# Design review: a nanobody against a Paenibacillaceae HTH tetR-type domain-containing protein

Target sequence: MNQPPKRSPGRPRKLDADDPQTELIIMRAASAAFMQYGYEKVSLIHIAEQCKVTKATLYYYFDNKANLFARSVIRMFNNVAGHVGRYLTMDLPLKDRLTAMAKVQMGNQFGEFETLMKEASSHLTALQINEIREAEKAIHHIMADTFQTEINRGTLKPSLHPMVLSLAFASMVMLGTREMLLELYSGDLDGAAEAVVELFWTGAGKKL

Starting nanobody, numbered sequentially along the chain: EVQLVESGGGLVQAGGSLRLSCVASGIISSDRPLAWYRQPPGNERDWVATIYKSATFYADSVKGRFTVSRDNAKNTLYLQMNSLEPEDTATYYCWDFGDAIWGQGTLVTVSS

This is the structural model for those sequences.
């Protein structure tokens, strides 16, 4: 009876090369770390340790820190796009869809992305910067097209550009990163999200 | 009024491939994001893929197996599905956020 081949120390055989879950686990951990600590403070070795993978496995998937950053951020924006689309396609009035979405977004806020991007940009190729920015833009176009539909239905004021509405909503949800807001609401981010949407709706919604 | 009509679904064995099509009755510009969603039996609709201009985005569960594309001359969105798994069984819908209307969808059943 043949024994399975002995694995190399610290590296699972075949699993790392063919396991899309390993790559995704690394990217999820990396995007969270970059958003929390900034580009410079994140190290590949610490990400590998956090994910319980070898340094060799991490280098196999990503080569370097800049590539890990770009791919993990693009994946993060892809997930935001899917999340946004899920809420905006619900069979509910727009205000209720926005409220449900804001409650989740305030708990997963990445409102410091422009600061992170400024810090990272000198390490990125022009192609990487473009891919990140296109992933970010897709989110806003999903939002803006939805707002245009609601303008056409008479739910939103027609005088406001849908892209401005998208950018304004995203900016208002960034209030979830403000310590003063968390203190005001005693950590009740759901209540804070409701207040943010009410403020947005006062400006954007068509009065009945 | 724009309508979206999905086709190409069917029964396929695990590991197989299908190509879904979505034909729009109105003009769809490359500046508008188009998406595929799926609704597994007894579950909510989940996002599958988005195309915006030349950029494509995929849910983690389908990345590397599915490819979204569009043919603007035919006003058609495609989803090429390879290496299908039983968990891919769902009704597949295309979506245009600018018109916000679901079609009837096309059923994909992946047998083990």
């Amino acid at each position: 009876m043949n024994q399975p081949p002995k694995r190399s120390p610290g590296r699972p055989r075949k699993l790392d090369a063919d396991d899309p879950q390993t790559e995704l686990i690394i990217m999820r951990a990396a995007s969270a770390a970059f958003m929390q600590y900034g580009y410079e403070k994140v190290s590949l070795i610490h990400i590998a340790e956090q994910c319980k993978v070898t340094k060799a496995t991490l280098y196999y998937y990503f080569d370097n820190k800049a590539n890990l950053f770009a791919r993990s951020v693009i994946r993060m924006f892809n997930n935001v796009a899917g999340h946004v689309g899920r809420y905006l396609t619900m069979d509910l009035p727009l205000k209720d869809r926005l409220t449900a979405m804001a409650k989740v977004q305030m708990g997963n806020q990445f409102g410091e992305f422009e600061t992170l991007m400024k810090e990272a940009s000198s390490h990125l190729t022009a192609l990487q910067i473009n891919e990140i920015r296109e992933a970010e833009k897709a989110i806003h176009h999903i939002m803006a097209d939805t707002f245009q539909t609601e303008i056409n239905r008479g739910t939103l004021k027609p005088s406001l550009h849908p892209m401005v509405l998208s950018l304004a909503f995203a900016s208002m949800v960034m209030l979830g990163t403000r310590e003063m807001l968390l203190e005001l609401y005693s950590g009740d981010l759901d209540g804070a999200a409701e207040a943010v949407v009410e403020l947005f709706w006062t400006g954007a919604g068509k009065k009945l | 009024e724009v309508q979206l009509v999905e086709s190409g679904g069917g029964l396929v064995q695990a590991g197989g491939s299908l190509r879904l099509s979505c034909v729009a009755s109105g003009i769809i510009s490359s500046d508008r994001p188009l998406a595929w969603y799926r609704q597994p039996p007894g579950n909510e609709r989940d996002w599958v893929a988005t195309i915006y201009k030349s950029a494509t985005f995929y849910a983690d569960s389908v990345k590397g197996r599915f490819t979204v594309s569009r043919d603007n001359a035919k006003n058609t969105l495609y989803l090429q599905m390879n290496s299908l798994e039983p968990e891919d069984t769902a009704t597949y819908y295309c979506w245009d956020f600018g018109d916000a209307i679901w079609g009837q969808g096309t059923l994909v059943t992946v047998s083990s």

All structures and outcomes here are computed predictions, and none has been measured in a laboratory.

## Variant 1

The nanobody mutations Tyr52→Gln, Tyr58→Ser and Phe97→Ser together rank worse than the starting design, which remains the baseline. In that design, CDR2's Tyr52 rests against target Ala138 and hydrogen-bonds to His141, while CDR3's Phe97 covers target Gly85 and Ile142. Tyr58 only grazes the target. The variant has no reliable pose, possibly because it gives up so much aromatic surface at once.

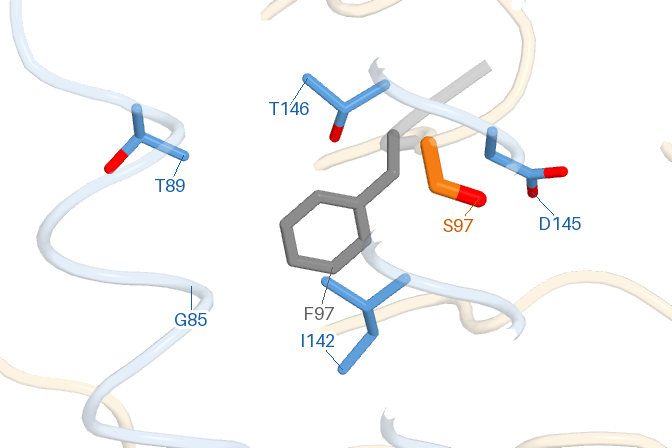
Phe97→Ser, overlaid on the earlier pose near target Gly85 and Ile142, with the old side chain gray, the new one orange and target residues blue. Each close-up shows one of several predicted models, with close polar atoms joined by dashes; the text goes by what most predictions agree on, which may be fewer bonds.

## Variant 2

Arg32→His with Phe57→Trp is predicted to be damaging. Arg32, in CDR1, only brushes target Asp145, but CDR2's Phe57 lies against target Asn78, Ala135 and Ala138. The larger tryptophan ring may fit that patch poorly, although the variant's placement is too uncertain to tell.

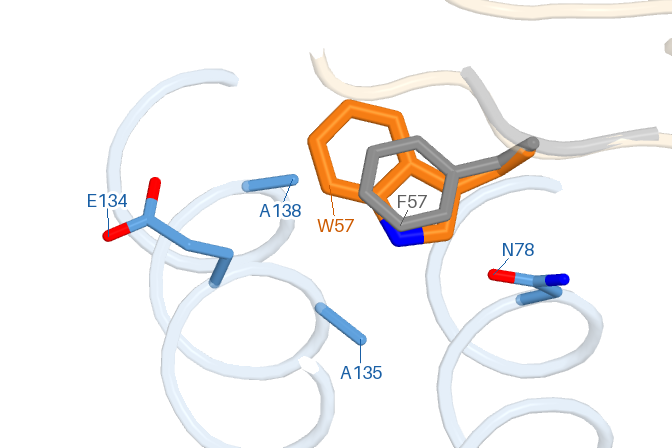
Phe57→Trp, overlaid on the earlier pose near target Asn78, Ala135 and Ala138.

## Variant 3

Combining Ala55→Lys, Phe57→Leu and Asp99→Asn is expected to hurt. Ala55 sits at the edge of the interface by target Glu134, and Asp99 by target Thr149 and Arg153. Lysine could pair with the glutamate, but no credible pose emerges. Losing the flat ring at nanobody position 57 may outweigh any such attraction.

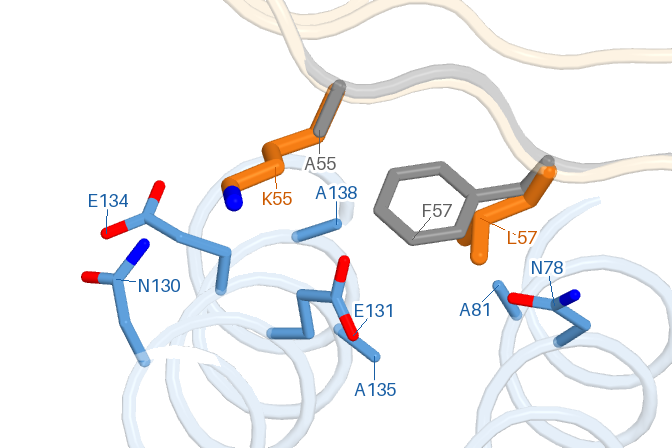
Phe57→Leu and Ala55→Lys, overlaid on the earlier pose near target Asn78, Glu134 and Ala138.

## Variant 4

Arg32→His, Pro33→Ser and Gly98→Arg rank far better, and all three enter the baseline. Pro33, in CDR1, lies against target His141 and Ile142. Serine keeps the Ile142 contact and hydrogen-bonds to target Asp145 through both side chain and backbone, which proline cannot do. In CDR3, Arg98 retains glycine's backbone bond to target Thr149, adds a salt bridge to Asp145 and leans on Gln148.

His32 stays peripheral. Nanobody Tyr37 gains contact with target Thr89, while Tyr52 loses its Ala138 contact and His141 hydrogen bond. Engaging Asp145 from two loops probably explains the gain, though no mutation is tested alone.

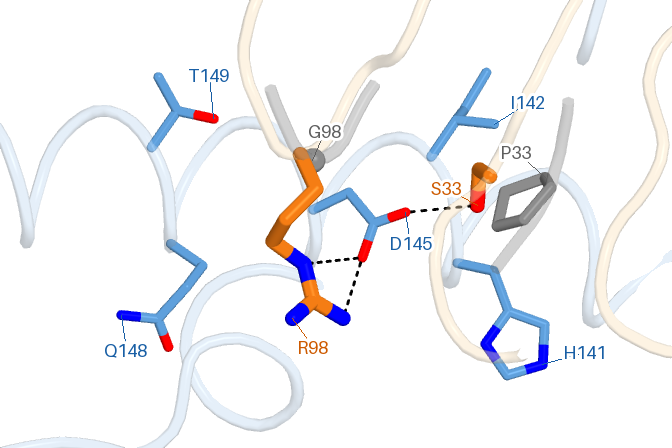
Pro33→Ser and Gly98→Arg beside target Ile142, Asp145, Gln148 and Thr149.

## Variant 5

With Ala55→Lys, Tyr58→Trp and Arg98→Thr, the design ranks far worse and has no dependable pose. The two CDR2 positions make only glancing contact in the baseline. Threonine, short and neutral, cannot replace Arg98's salt bridge to target Asp145, making that loss a plausible cause.

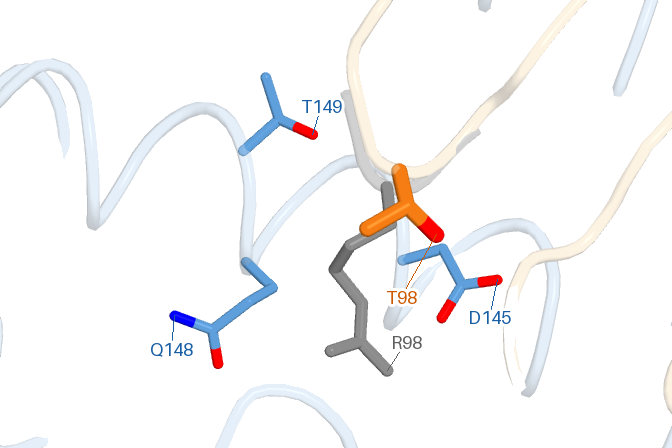
Arg98→Thr beside target Asp145, Gln148 and Thr149.

## Variant 6

Asp99→Asn with Ala100→Gly is predicted to be advantageous, and both are carried forward. These CDR3 positions previously just skim target Thr149 and Arg153, and now each makes a backbone hydrogen bond to Arg153. Glycine's flexibility may let the loop settle closer. Asn99 also appears in variant 3, so its value may depend on the accompanying mutations.

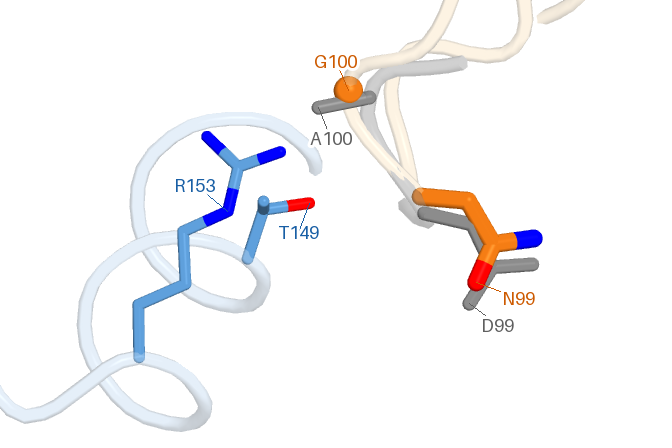
Asp99→Asn and Ala100→Gly beside target Thr149 and Arg153.

## Variant 7

Phe97→Gly with Asn99→Ala is predicted to be tolerated, ranking about level with the baseline, which is kept. Gly97 gives up the ring's contacts with target Gly85, Thr89 and Ile142 but holds the backbone bond to Thr149. Ala99 loses the bond to target Arg153. Nanobody Trp47, Thr50 and Tyr52 pick up contacts with target Ala81, Ile142 and Ala138, respectively, which may compensate. The ring at position 97 is therefore dispensable in this setting.

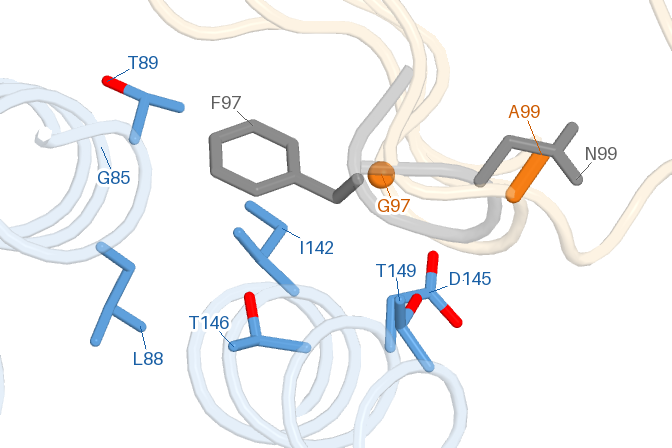
Phe97→Gly and Asn99→Ala near target Gly85, Ile142 and Thr149.

## Variant 8

Phe57→Val plus Phe97→Asp is expected to hurt badly. The nanobody adopts a different pose, with Val57 leaving target Asn78 and Ala138, and Asp97 hydrogen-bonding to target His83 and Tyr87. Shrinking one ring and replacing the other with a charge beside hydrophobic Ile142 probably makes the original site less favorable.

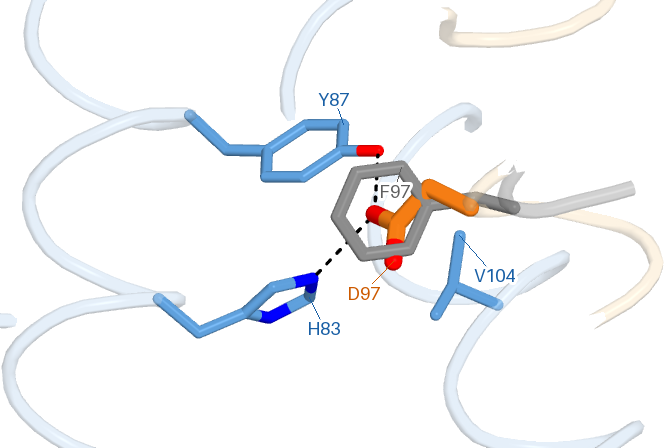
Phe97→Asp near target His83, Tyr87 and Val104, with the earlier nanobody overlaid on the new pose.

## Variant 9

Asp31→Glu, Ser33→Arg and Tyr52→Ser together rank far below the baseline, with no convincing pose. Asp31 is marginal to the interface, whereas Ser33 fits closely against target Ile142 and Asp145. Arginine complements the aspartate's charge but may be too long for this spot. Ser52 also removes the ring lying on target His141.

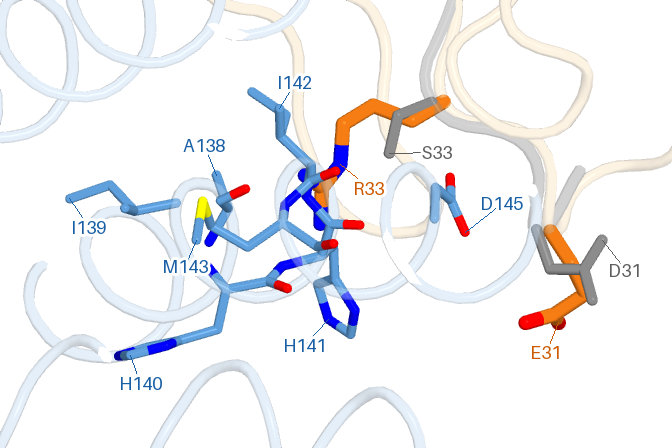
Ser33→Arg and Asp31→Glu, overlaid on the earlier pose near target His141, Ile142 and Asp145.

## Variant 10

The set Asp31→Arg, Phe97→Leu and Arg98→Gln is predicted to be very damaging, and its placement is unresolved. Leucine preserves hydrophobic character at position 97, but glutamine cannot form Arg98's salt bridge to target Asp145. Adding a positive charge at peripheral position 31 does not rescue the combination.

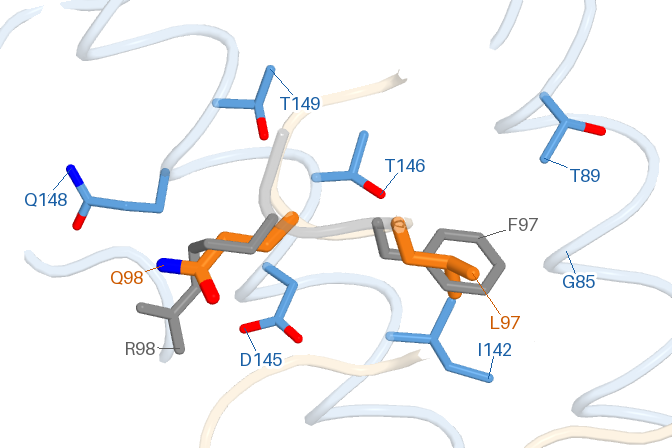
Phe97→Leu and Arg98→Gln, overlaid on the earlier pose near target Ile142, Asp145 and Gln148.

## Variant 11

Ser33→Gln, Phe97→Ser and Arg98→Asn rank much worse and yield no trustworthy pose. Both nanobody side chains that bond to target Asp145 change at once. Since variant 7 manages without the Phe97 ring, disruption around the aspartate seems the likelier explanation.

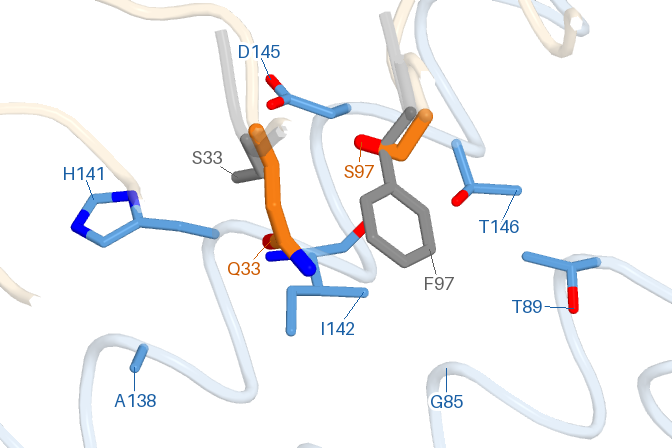
Phe97→Ser and Ser33→Gln, overlaid on the earlier pose near target Gly85, Ile142 and Asp145.

## Variant 12

For Ser33→His with Phe57→Leu, the prediction is heavy damage. The pose shifts: His33 leaves target Ile142 and Asp145 to hydrogen-bond with Tyr87, and Leu57 moves to target Arg86, Tyr87 and Met90. Histidine may crowd serine's original site while leucine fills phenylalanine's less well.

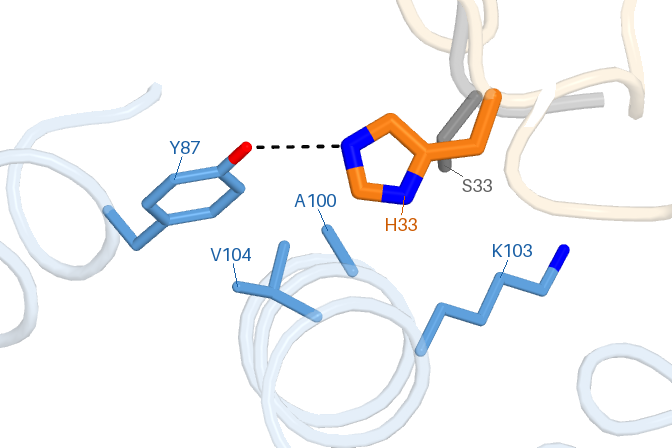
Ser33→His near target Tyr87, Ala100 and Lys103, with the earlier nanobody overlaid on the new pose.

## Variant 13

Ser33→Asn, Arg98→Tyr and Gly100→Ser are expected to hurt severely, leaving the nanobody without a settled placement. Tyrosine supplies bulk but no charge for target Asp145, and asparagine is larger than the serine bonded there. Ser100 may also restrict the backbone shape that reaches target Arg153.

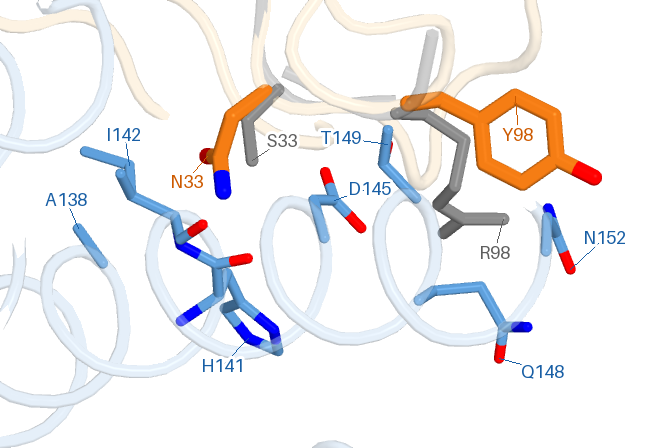
Arg98→Tyr and Ser33→Asn, overlaid on the earlier pose near target Ile142, Asp145 and Gln148.

## Variant 14

Pairing Phe57→Asp with Asn99→Asp ranks far worse, and no reliable pose is found. Aspartate at position 99 is compatible with the pose in variant 4, so suspicion falls on position 57. There, a small charged group replaces the ring against target Asn78 and Ala138, close to acidic Glu134.

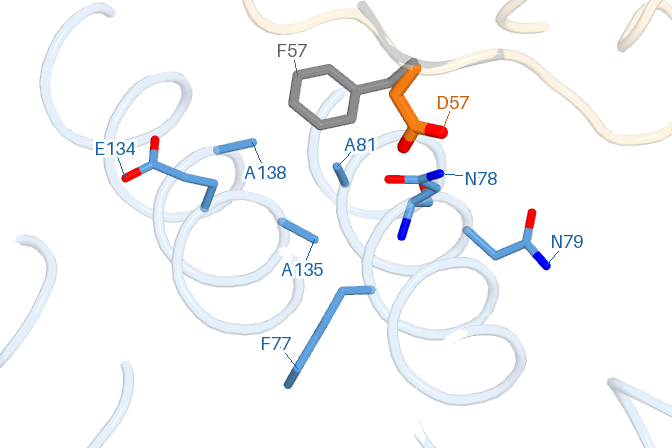
Phe57→Asp, overlaid on the earlier pose near target Asn78, Glu134 and Ala138.

## Variant 15

Asp31→Ala, Phe97→His and Asn99→Val are predicted to be strongly damaging. Ala31 remains peripheral, and His97 keeps target Ile142 and Thr149 but loses Gly85 and Thr89. Val99 drops the backbone bond to target Arg153, while nanobody Tyr37 gains contact with Gly85. Variant 7 tolerates similar losses, so the contacts do not explain a drop this large.

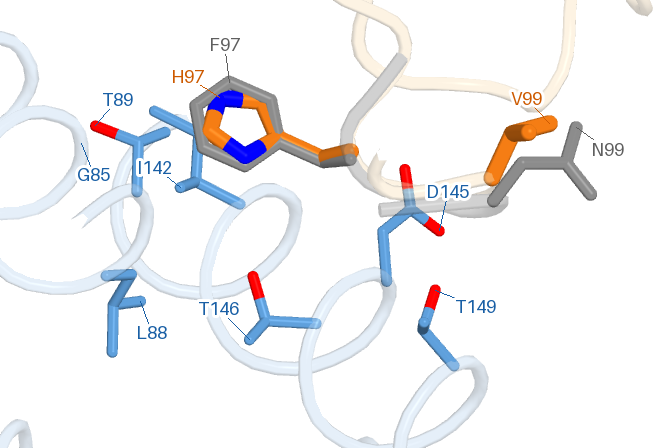
Phe97→His and Asn99→Val near target Gly85, Ile142 and Thr149.

## Variant 16

With Asp31→Tyr, Ser33→Glu and Tyr52→Asp, the ranking falls sharply and the pose becomes uncertain. Glu33 puts a negative charge where serine hydrogen-bonds to target Asp145, so repulsion is plausible. Asp52 adds another acid and removes the ring against target His141.

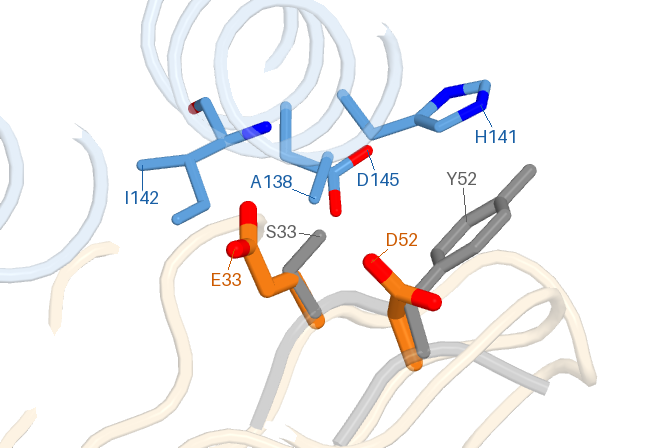
Ser33→Glu and Tyr52→Asp, overlaid on the earlier pose near target His141, Ile142 and Asp145.

## Variant 17

Ser29→Ile, Leu34→Met and Asn99→Ser are expected to help, and the variant becomes the baseline. Neither CDR1 position contacts the target consistently, before or after. At position 99, the backbone bond switches from target Arg153 to Thr149. Nanobody Thr50, Tyr52 and Phe57 gain contacts with target Ile142, Ala138 and Phe77, respectively, while Phe97 loses Thr89. A subtle reseating may explain the gain, but no single mutation can be credited.

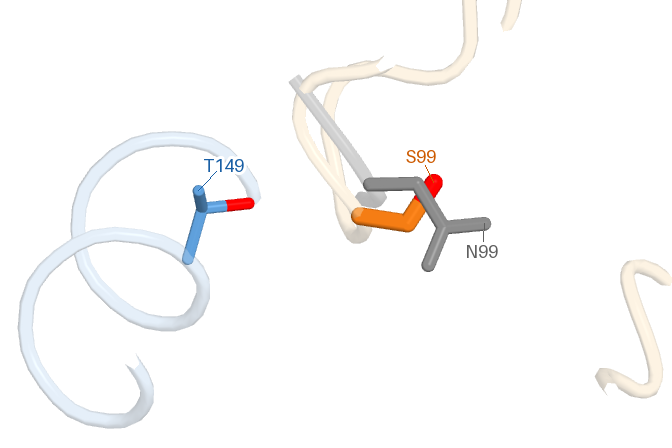
Asn99→Ser beside target Thr149.

## The resulting design

Variant 17 is the best overall, ranking far above the start with a confidently predicted interface. It carries Ser29→Ile, Arg32→His, Pro33→Ser, Leu34→Met, Gly98→Arg, Asp99→Ser and Ala100→Gly.

Final sequence: EVQLVESGGGLVQAGGSLRLSCVASGIIISDHSMAWYRQPPGNERDWVATIYKSATFYADSVKGRFTVSRDNAKNTLYLQMNSLEPEDTATYYCWDFRSGIWGQGTLVTVSS

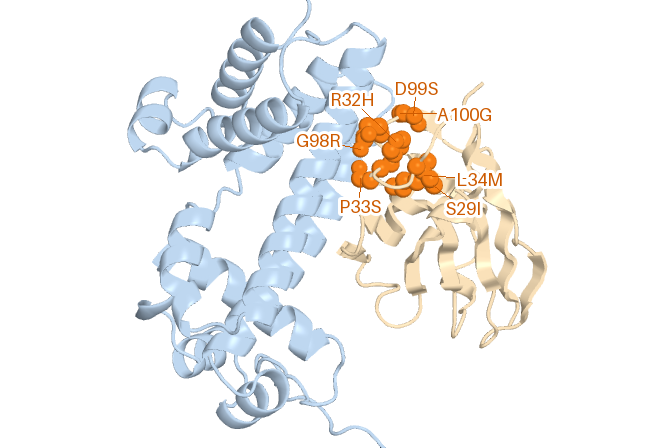
The whole final complex, with the target pale blue, the nanobody pale orange and side chains that differ from the start as orange spheres.

## What this target wants

The predictions favor engaging target Asp145 with a small hydrogen-bond donor at nanobody position 33 and arginine at 98. They also favor a CDR3 backbone that bonds to target Thr149 and Arg153, with serine or asparagine at 99 and glycine at 100.

Along the target's helices, the favored design keeps Phe57 against Phe77, Asn78, Ala138 and their neighbors, and Tyr52 against His141. Nanobody Phe97 covers target Gly85 and Ile142, although glycine is tolerated there in one combination. Nanobody Tyr37, Trp47, Trp95 and Trp102 extend the surface over target Gly82 and Thr89, and Asp60 pairs with target Arg75, but none of these is varied.

The predictions argue against enlarging Ser33, replacing Arg98 with a neutral residue, substituting Phe57 or Tyr52, and placing acids at 33 or 97. Every variant changes several residues, so these preferences are inferred from combinations.